Q: The target is the response regulatory domain of PhoB, the phosphate regulon transcriptional regulatory protein of Pseudomonas aeruginosa.

Target sequence: TILIVDDEAPIREMIAVALEMAGYECLEAENTQQAHAVIVDRKPDLILLDWMLPGTSGIELARRLKRDELTVDIPIIMLTAKGEEDNKIQGLEVGADDYITKPFSPRELVARLKAVL

Starting minibinder: HLSKPGQKTVRYFEMFLKYFLHMKKKFPGDEGLIEPVRNIATNFVIDIYNDHVDNFGESPLVKQHAKDYIAKIRQ

Computed backbone of the complex, before any changes:
Amino acid sequence: TILIVDDEAPIREMIAVALEMAGYECLEAENTQQAHAVIVDRKPDLILLDWMLPGTSGIELARRLKRDELTVDIPIIMLTAKGEEDNKIQGLEVGADDYITKPFSPRELVARLKAVL
Amino acid sequence: HLSKPGQKTVRYFEMFLKYFLHMKKKFPGDEGLIEPVRNIATNFVIDIYNDHVDNFGESPLVKQHAKDYIAKIRQ
């Protein structure tokens, strides 16, 4: 089960299609508050987390999840925009397992997800 | 009339067209970004169709829908 956290519905839906074709079940959230609620309730096997979310940044959610014993083991792949690649070191220091730059191909997404799982 | 697997496959085509149109609206006139996204969407429609054929066999209706959506993406 994969949680997709992205505030842009067309991107979130595209990711869901790509993962469903690869055999994964998907959960969706459009902000960090929804994401946290889903994480606590469903405990997904991996989180695809957008860096730029309205309000609280995705990196901040990732930091919180990696500090909590109940969620620290859930892999996180960050979704970044072109021009945000300079923050890749910061993402790795928080404990993110990988990152993917938008725009991305569905094949690249599935390959990186399989490598982390 | 499309079968249930065909309906699901065509719905996936629509989602990738929506993705392309969203990126086009978000970055108007930025062909350096839009053309790669157009190619990504086109290639995945092709991949979805091929996956459908592998699992369910050829369908002229599904093939025609794939062609129609690729044409829309290419516009």
């Amino acid at each position: 089960t994969i949680l997709i956290v992205d505030d842009e519905a067309p991107i979130r839906e595209m990711i869901a299609v790509a993962l469903e074709m690869a055999g994964y079940e998907c959960l969706e959230a459009e902000n960090t508050q929804q994401a946290h609620a889903v994480i606590v309730d469903r405990k997904p096997d991996l989180i695809l987390l957008d860096w730029m979310l309205p309000g609280t940044s995705g990196i901040e959610l990732a930091r919180r999840l990696k500090r909590d014993e109940l969620t620290v083991d859930i892999p996180i792949i960050m979704l970044t925009a072109k021009g945000e690649e300079d923050n890749k070191i910061q993402g790795l220091e928080v404990g993110a397992d990988d990152y993917i730059t938008k725009p991305f191909s569905p094949r690249e997404l599935v390959a990186r997800l399989k490598a982390v799982l | 009339h499309l079968s249930k697997p065909g309906q699901k496959t065509v719905r996936y085509f629509e989602m990738f067209l929506k993705y392309f149109l969203h990126m086009k609206k978000k970055f108007p006139g930025d062909e350096g970004l839009i053309e790669p996204v157009r190619n990504i969407a086109t290639n995945f429609v092709i991949d979805i169709y091929n996956d459908h054929v592998d699992n369910f066999g050829e369908s002229p209706l599904v093939k025609q829908h794939a062609k129609d959506y690729i044409a829309k993406i290419r516009q």

A: All structures and binding effects described here are computed predictions, not laboratory measurements.

Q: Is predicted binding lost with leucine in place of the binder's Tyr19 and methionine in place of His22?

A: Yes, it declines. Both mutations remove polar aromatic side chains from helix 1, but neither design has a reliable placement on the target, so contacts cannot explain why. The starting design remains the current lead.

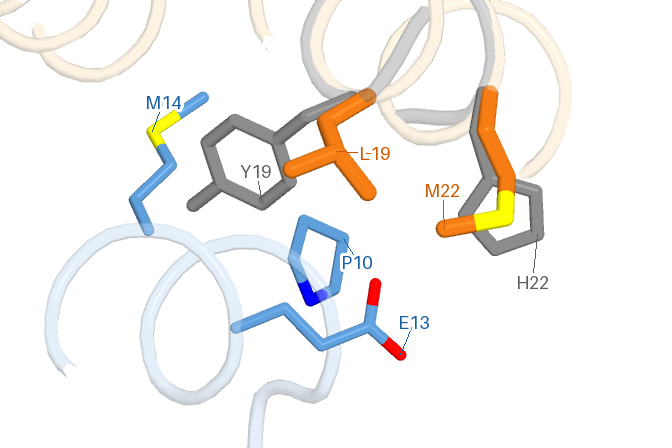
Leucine and methionine in place of Tyr19 and His22 near target Pro10, Glu13 and Met14, with the old binder overlaid on the new pose, old side chains gray, new ones orange and target residues blue. Here and below, any dashes link polar atoms that lie close in one sampled model; the text follows the consensus of the predictions, so the two can differ.

Q: Say we put valine in place of Ile40. Gain, loss, or no real change?

A: No real change is predicted. This helix 2 side chain shrinks by one carbon, the binder's placement stays uncertain, and isoleucine is kept.

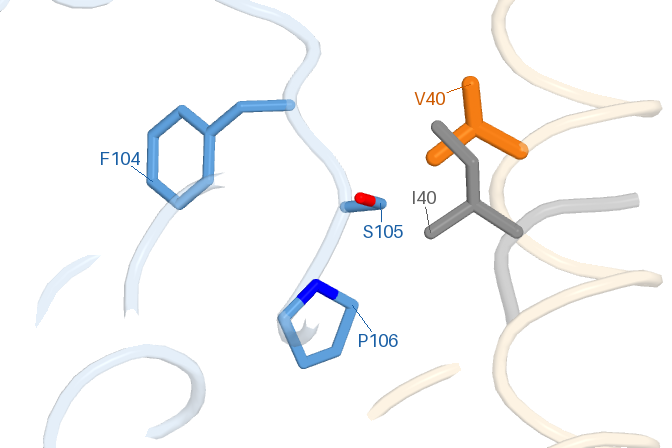
Valine in place of Ile40, near target Phe104, Ser105 and Pro106.

Q: Is binding diminished with valine in place of Tyr19 and leucine in place of Asp51?

A: Yes, in the model. This candidate puts aliphatic side chains on helices 1 and 2, but yields no trustworthy pose to interpret. Neither mutation is kept.

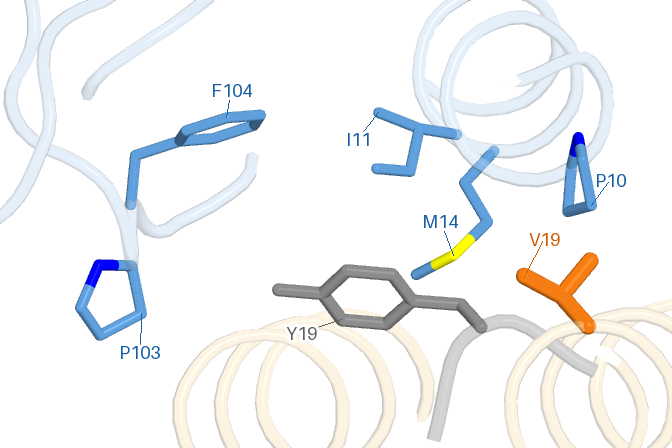
Valine in place of Tyr19, near target Pro10, Ile11, Met14, Pro103 and Phe104.

Q: Is arginine in place of Phe44 bad news for binding?

A: Yes, the prediction is worse, so phenylalanine stays. A charge may be unwelcome at this spot on helix 2, though without a dependable pose that is a guess.

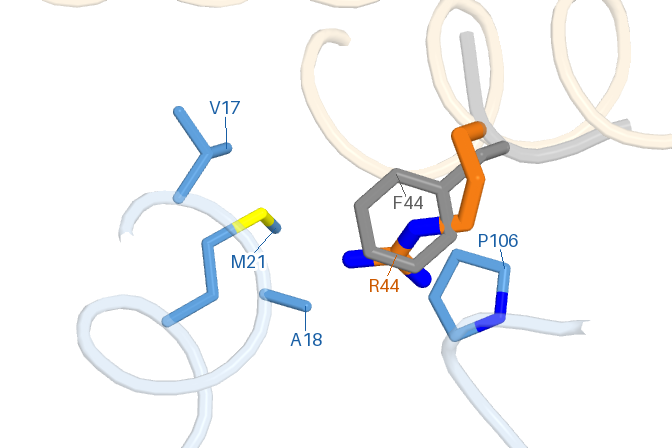
Arginine in place of Phe44, near target Val17, Ala18, Met21 and Pro106.

Q: Is binding lost with arginine in place of Tyr12 and phenylalanine in place of Asp51?

A: No, predicted binding improves, and the binder now takes a credible pose. Arg12 on helix 1 lies against target Val17 and forms a salt bridge with target Glu20, while Phe51 on helix 2 meets target Met21. A ring plausibly suits methionine better than a carboxylate does, but either mutation could be responsible. This candidate becomes the current lead.

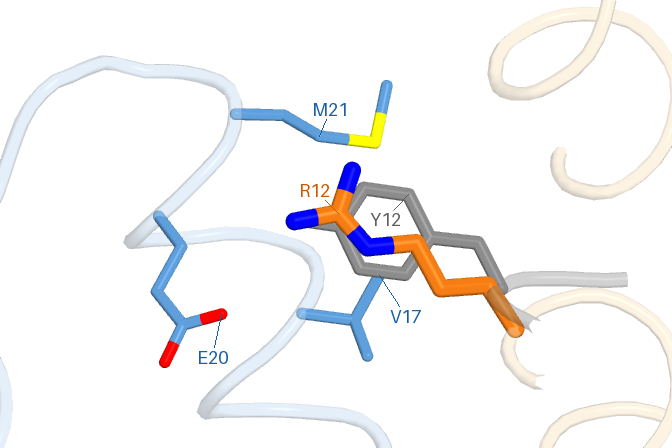
Arginine in place of Tyr12, near target Val17, Glu20 and Met21.

Q: Say we engineer glutamine in place of Lys18 and leucine in place of Phe44. Gain, loss, or neither?

A: Neither, by prediction. Binder position 18 only grazes target Pro10 either way. Phe44 covers target Ala18, Met21 and Pro106, whereas leucine meets Met14 and Pro106, and binder Phe51 loses its Met21 contact. The new hydrophobic packing may offset the losses. The current lead stands.

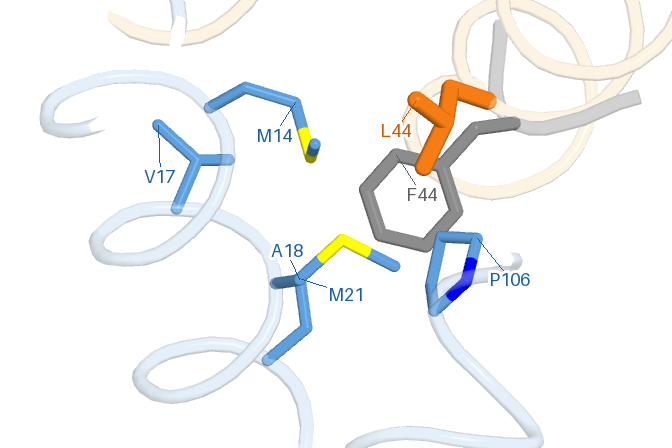
Leucine in place of Phe44, near target Met14, Val17, Ala18, Met21 and Pro106.

Q: Is binding diminished with glutamine in place of Phe51 and lysine in place of Ala71?

A: Yes, modelled binding falls and the pose becomes uncertain, so both are dropped. Phe51 rests on target Met21 in the current lead, while Ala71 on helix 3 has no consistent target contact, making the missing ring the likelier cause.

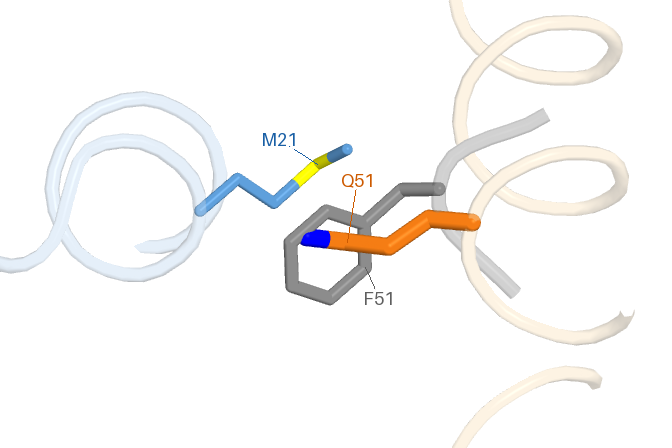
Glutamine in place of Phe51, near target Met21.

Q: Is valine in place of Pro36 bad news?

A: No, it is good news for predicted binding. Proline makes no lasting target contact and valine merely brushes target Pro103, so contacts explain little. Valine restores a backbone amide hydrogen, which may steady helix 2. It joins the current lead.

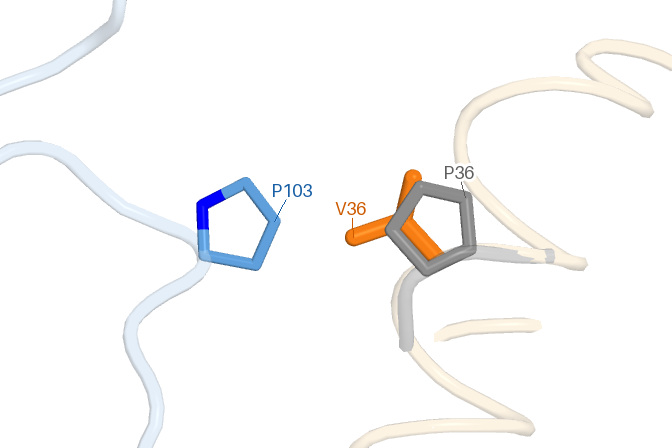
Valine in place of Pro36, near target Pro103.

Q: Is binding lost with glutamate in place of Ile40 and alanine in place of Asp47?

A: Yes, it is predicted to decline sharply. Ile40 lies along target loop residues Pro103, Phe104 and Ser105, while glutamate shifts to Ser105 and Pro106. Alanine gives up Asp47's salt bridge with target Arg107 and hardly reaches target Met21. Binder Phe16 also loses target Pro106. Both the charge on a largely nonpolar surface and the broken ion pair could hurt, and neither mutation is kept.

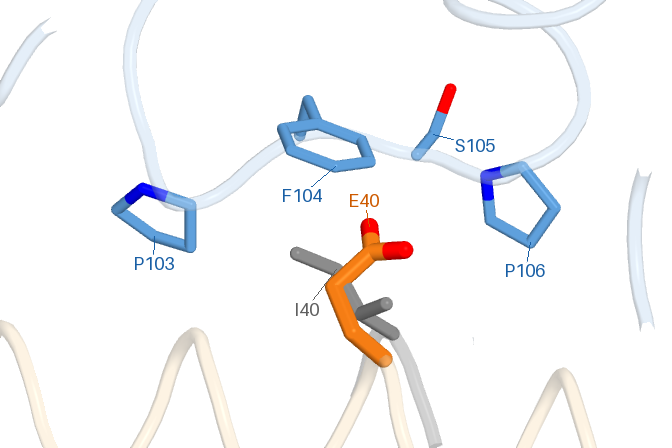
Glutamate in place of Ile40, near target Pro103, Phe104, Ser105 and Pro106.

Q: Say we put arginine in place of His22. Gain, loss, or no real change?

A: A predicted loss. His22 hydrogen-bonds to target Glu8 and nestles against Glu8 and Pro10. Arginine keeps Pro10 and forms a salt bridge with Glu8 instead. Elsewhere, binder Phe44 gains target Met14 and Val17, while binder Phe16 loses Val17 and Pro106. The compact ring's fit seems to matter more than a full charge, and histidine stays.

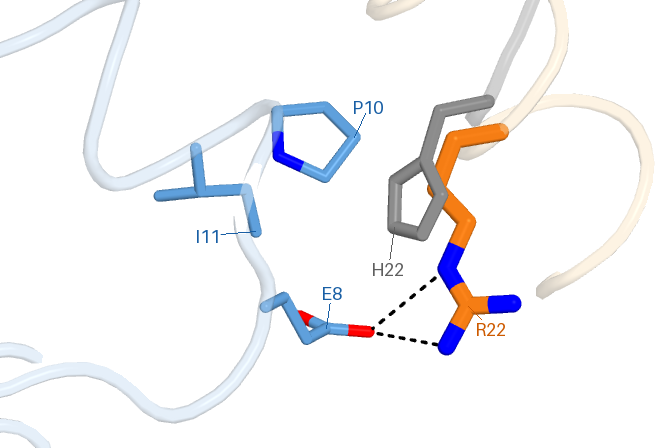
Arginine in place of His22, near target Glu8, Pro10 and Ile11.

Q: Is binding diminished with glutamine in place of Lys26 and arginine in place of Phe51?

A: Yes, greatly in the model, and no reliable pose remains. The candidate removes both the lysine that touches and ion-pairs with target Glu8 and the ring that covers target Met21. Their shares of the loss cannot be separated, and the current lead is unchanged.

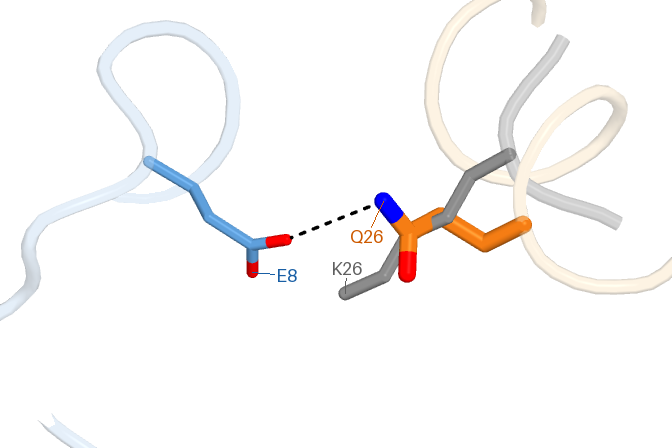
Glutamine in place of Lys26, near target Glu8.

Q: Is it bad news to have isoleucine in place of Phe16 and tyrosine in place of Val37?

A: No, it is very good news, with a large predicted gain. Phe16 touches target Met14, Val17 and Pro106, but isoleucine touches only Met14. Tyrosine, like valine, sits against target Pro103. Binder Met23, Val36 and Phe44 gain packing with target Ile11, Pro103 and Met14 respectively, while binder Ile40 leaves Ser105. Less bulk at 16 and more at 37 may seat both helices better, though neither mutation is tested alone. Both enter the current lead.

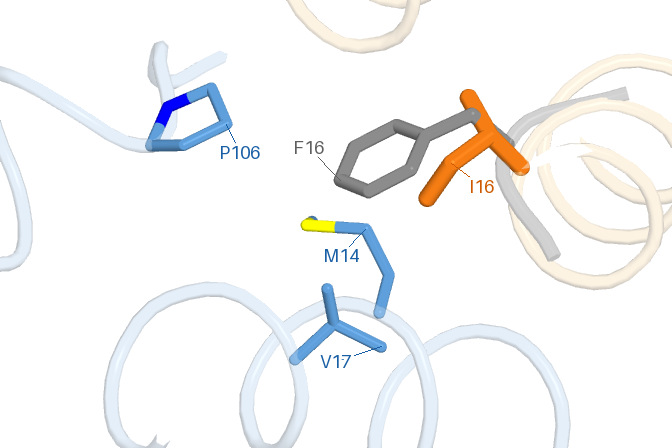
Isoleucine in place of Phe16, near target Met14, Val17 and Pro106.

Q: Is binding lost with leucine in place of Val36 and methionine in place of Ile40?

A: Yes, computed binding declines. Val36 and Ile40 both press against target Pro103. Leucine only skims it, while methionine spreads over target Pro103, Phe104 and Ser105. Shorter, beta-branched side chains may fit this loop better despite their smaller reach, and both are retained.

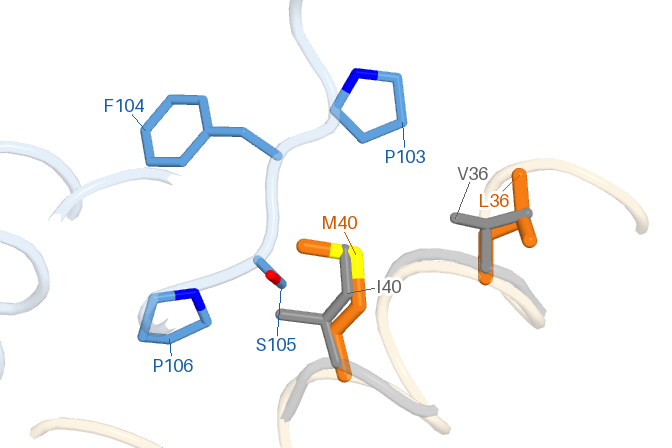
Methionine and leucine in place of Ile40 and Val36, near target Pro103, Phe104, Ser105 and Pro106.

Q: Say we engineer phenylalanine in place of Tyr19 and isoleucine in place of Thr42. Gain, loss, or neither?

A: Neither is expected. Either ring at 19 lies against target Ile11 and Met14, suggesting the hydroxyl is dispensable. Position 42 on helix 2 has no persistent target contact in either form. The current lead stands.

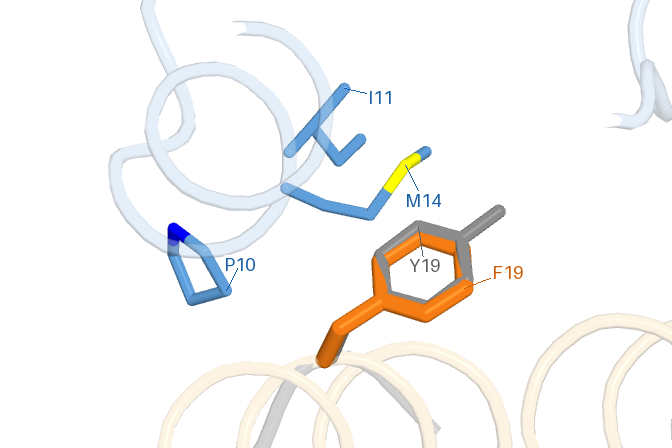
Phenylalanine in place of Tyr19, near target Pro10, Ile11 and Met14.

Q: Is binding diminished with glutamate in place of Arg12?

A: No, predicted binding is essentially undiminished. Contact with target Val17 survives, while the salt bridge with target Glu20 gives way to two neighbouring negative charges. That bridge apparently contributes little, hinting that Phe51 mattered more when it arrived with Arg12. With nothing gained, arginine stays.

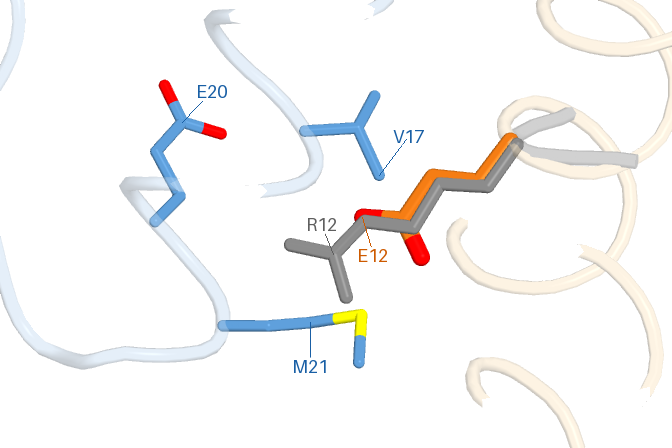
Glutamate in place of Arg12, near target Val17, Glu20 and Met21.

Q: Are isoleucine in place of Lys67 and lysine in place of Ala71 bad news?

A: Neither good nor bad in the model, and they are not carried forward. These helix 3 positions make no regular target contact before or after. Tolerance of Lys71 here further implicates Gln51 in their earlier joint loss.

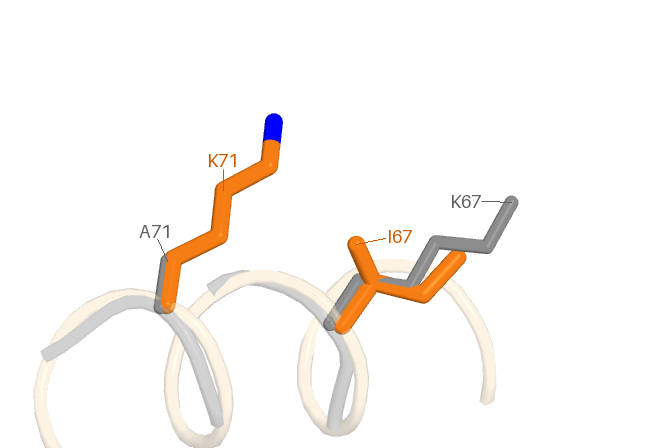
Isoleucine and lysine in place of Lys67 and Ala71, with no target residue close enough to draw.

Q: Is binding lost with valine in place of His22 and isoleucine in place of Phe44?

A: Yes, a steep decline is predicted. Valine keeps target Pro10 but loses the hydrogen bond and packing with Glu8. Phe44 spans target Met14, Val17, Ala18, Met21 and Pro106, whereas isoleucine reaches only Met14 and Pro106. Binder Tyr19 picks up target Pro10, evidently without compensating. Leucine at 44 was tolerated with similar contacts, which casts suspicion on losing His22, but that was in an earlier lead. Neither mutation is kept.

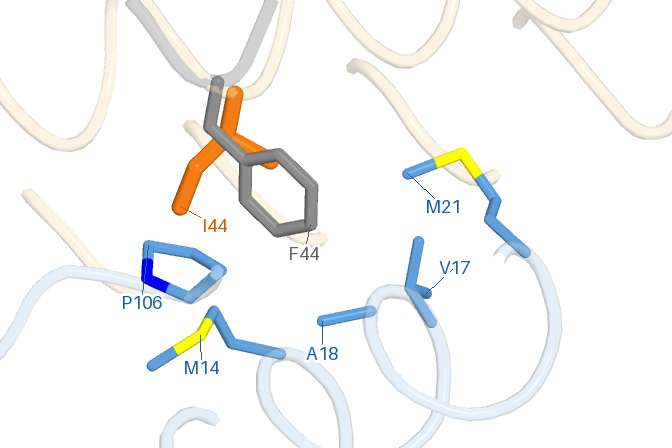
Isoleucine in place of Phe44, near target Met14, Val17, Ala18, Met21 and Pro106.

Q: Which candidate is best overall?

A: The one carrying Arg12, Ile16, Val36, Tyr37 and Phe51. It is predicted to bind far better than the starting design, with a confidently modelled interface.

Its sequence: HLSKPGQKTVRRFEMILKYFLHMKKKFPGDEGLIEVYRNIATNFVIDIYNFHVDNFGESPLVKQHAKDYIAKIRQ

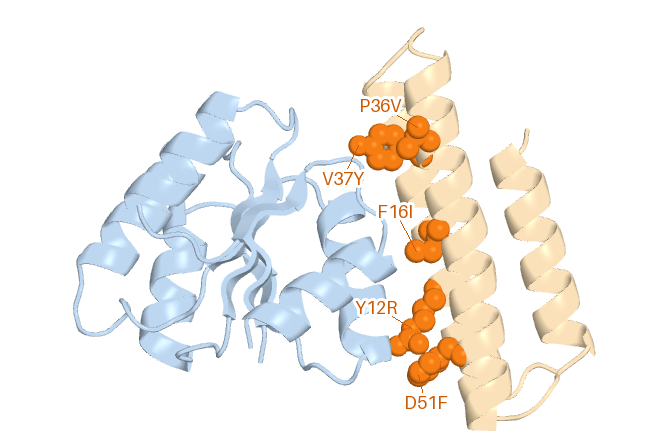
The whole final complex, with the target pale blue, the binder pale orange and side chains that differ from the start as orange spheres.

Q: What does this target want from a binder?

A: The predictions favor hydrophobic cover for the target helix running from Ile11 to Met21. Binder Met15, Ile16, Met23 and an aromatic ring at 19 supply it from helix 1, and Phe44, Ile48 and Phe51 from helix 2. Around target Pro103, they favor binder Leu33 and Tyr37 with compact, branched residues at 36 and 40. The preferred polar partners are binder His22 and Lys26 for target Glu8, and binder Asp47 for target Arg107, though of these three only His22 is tested alone.

The predictions argue against proline at 36, arginine at 22 or 44 and, from paired mutations, a charge at 40, polar residues at 51 or losing the ring at 19. They are largely indifferent to the charge at 12 and to the mutations tried at 42, 67 and 71.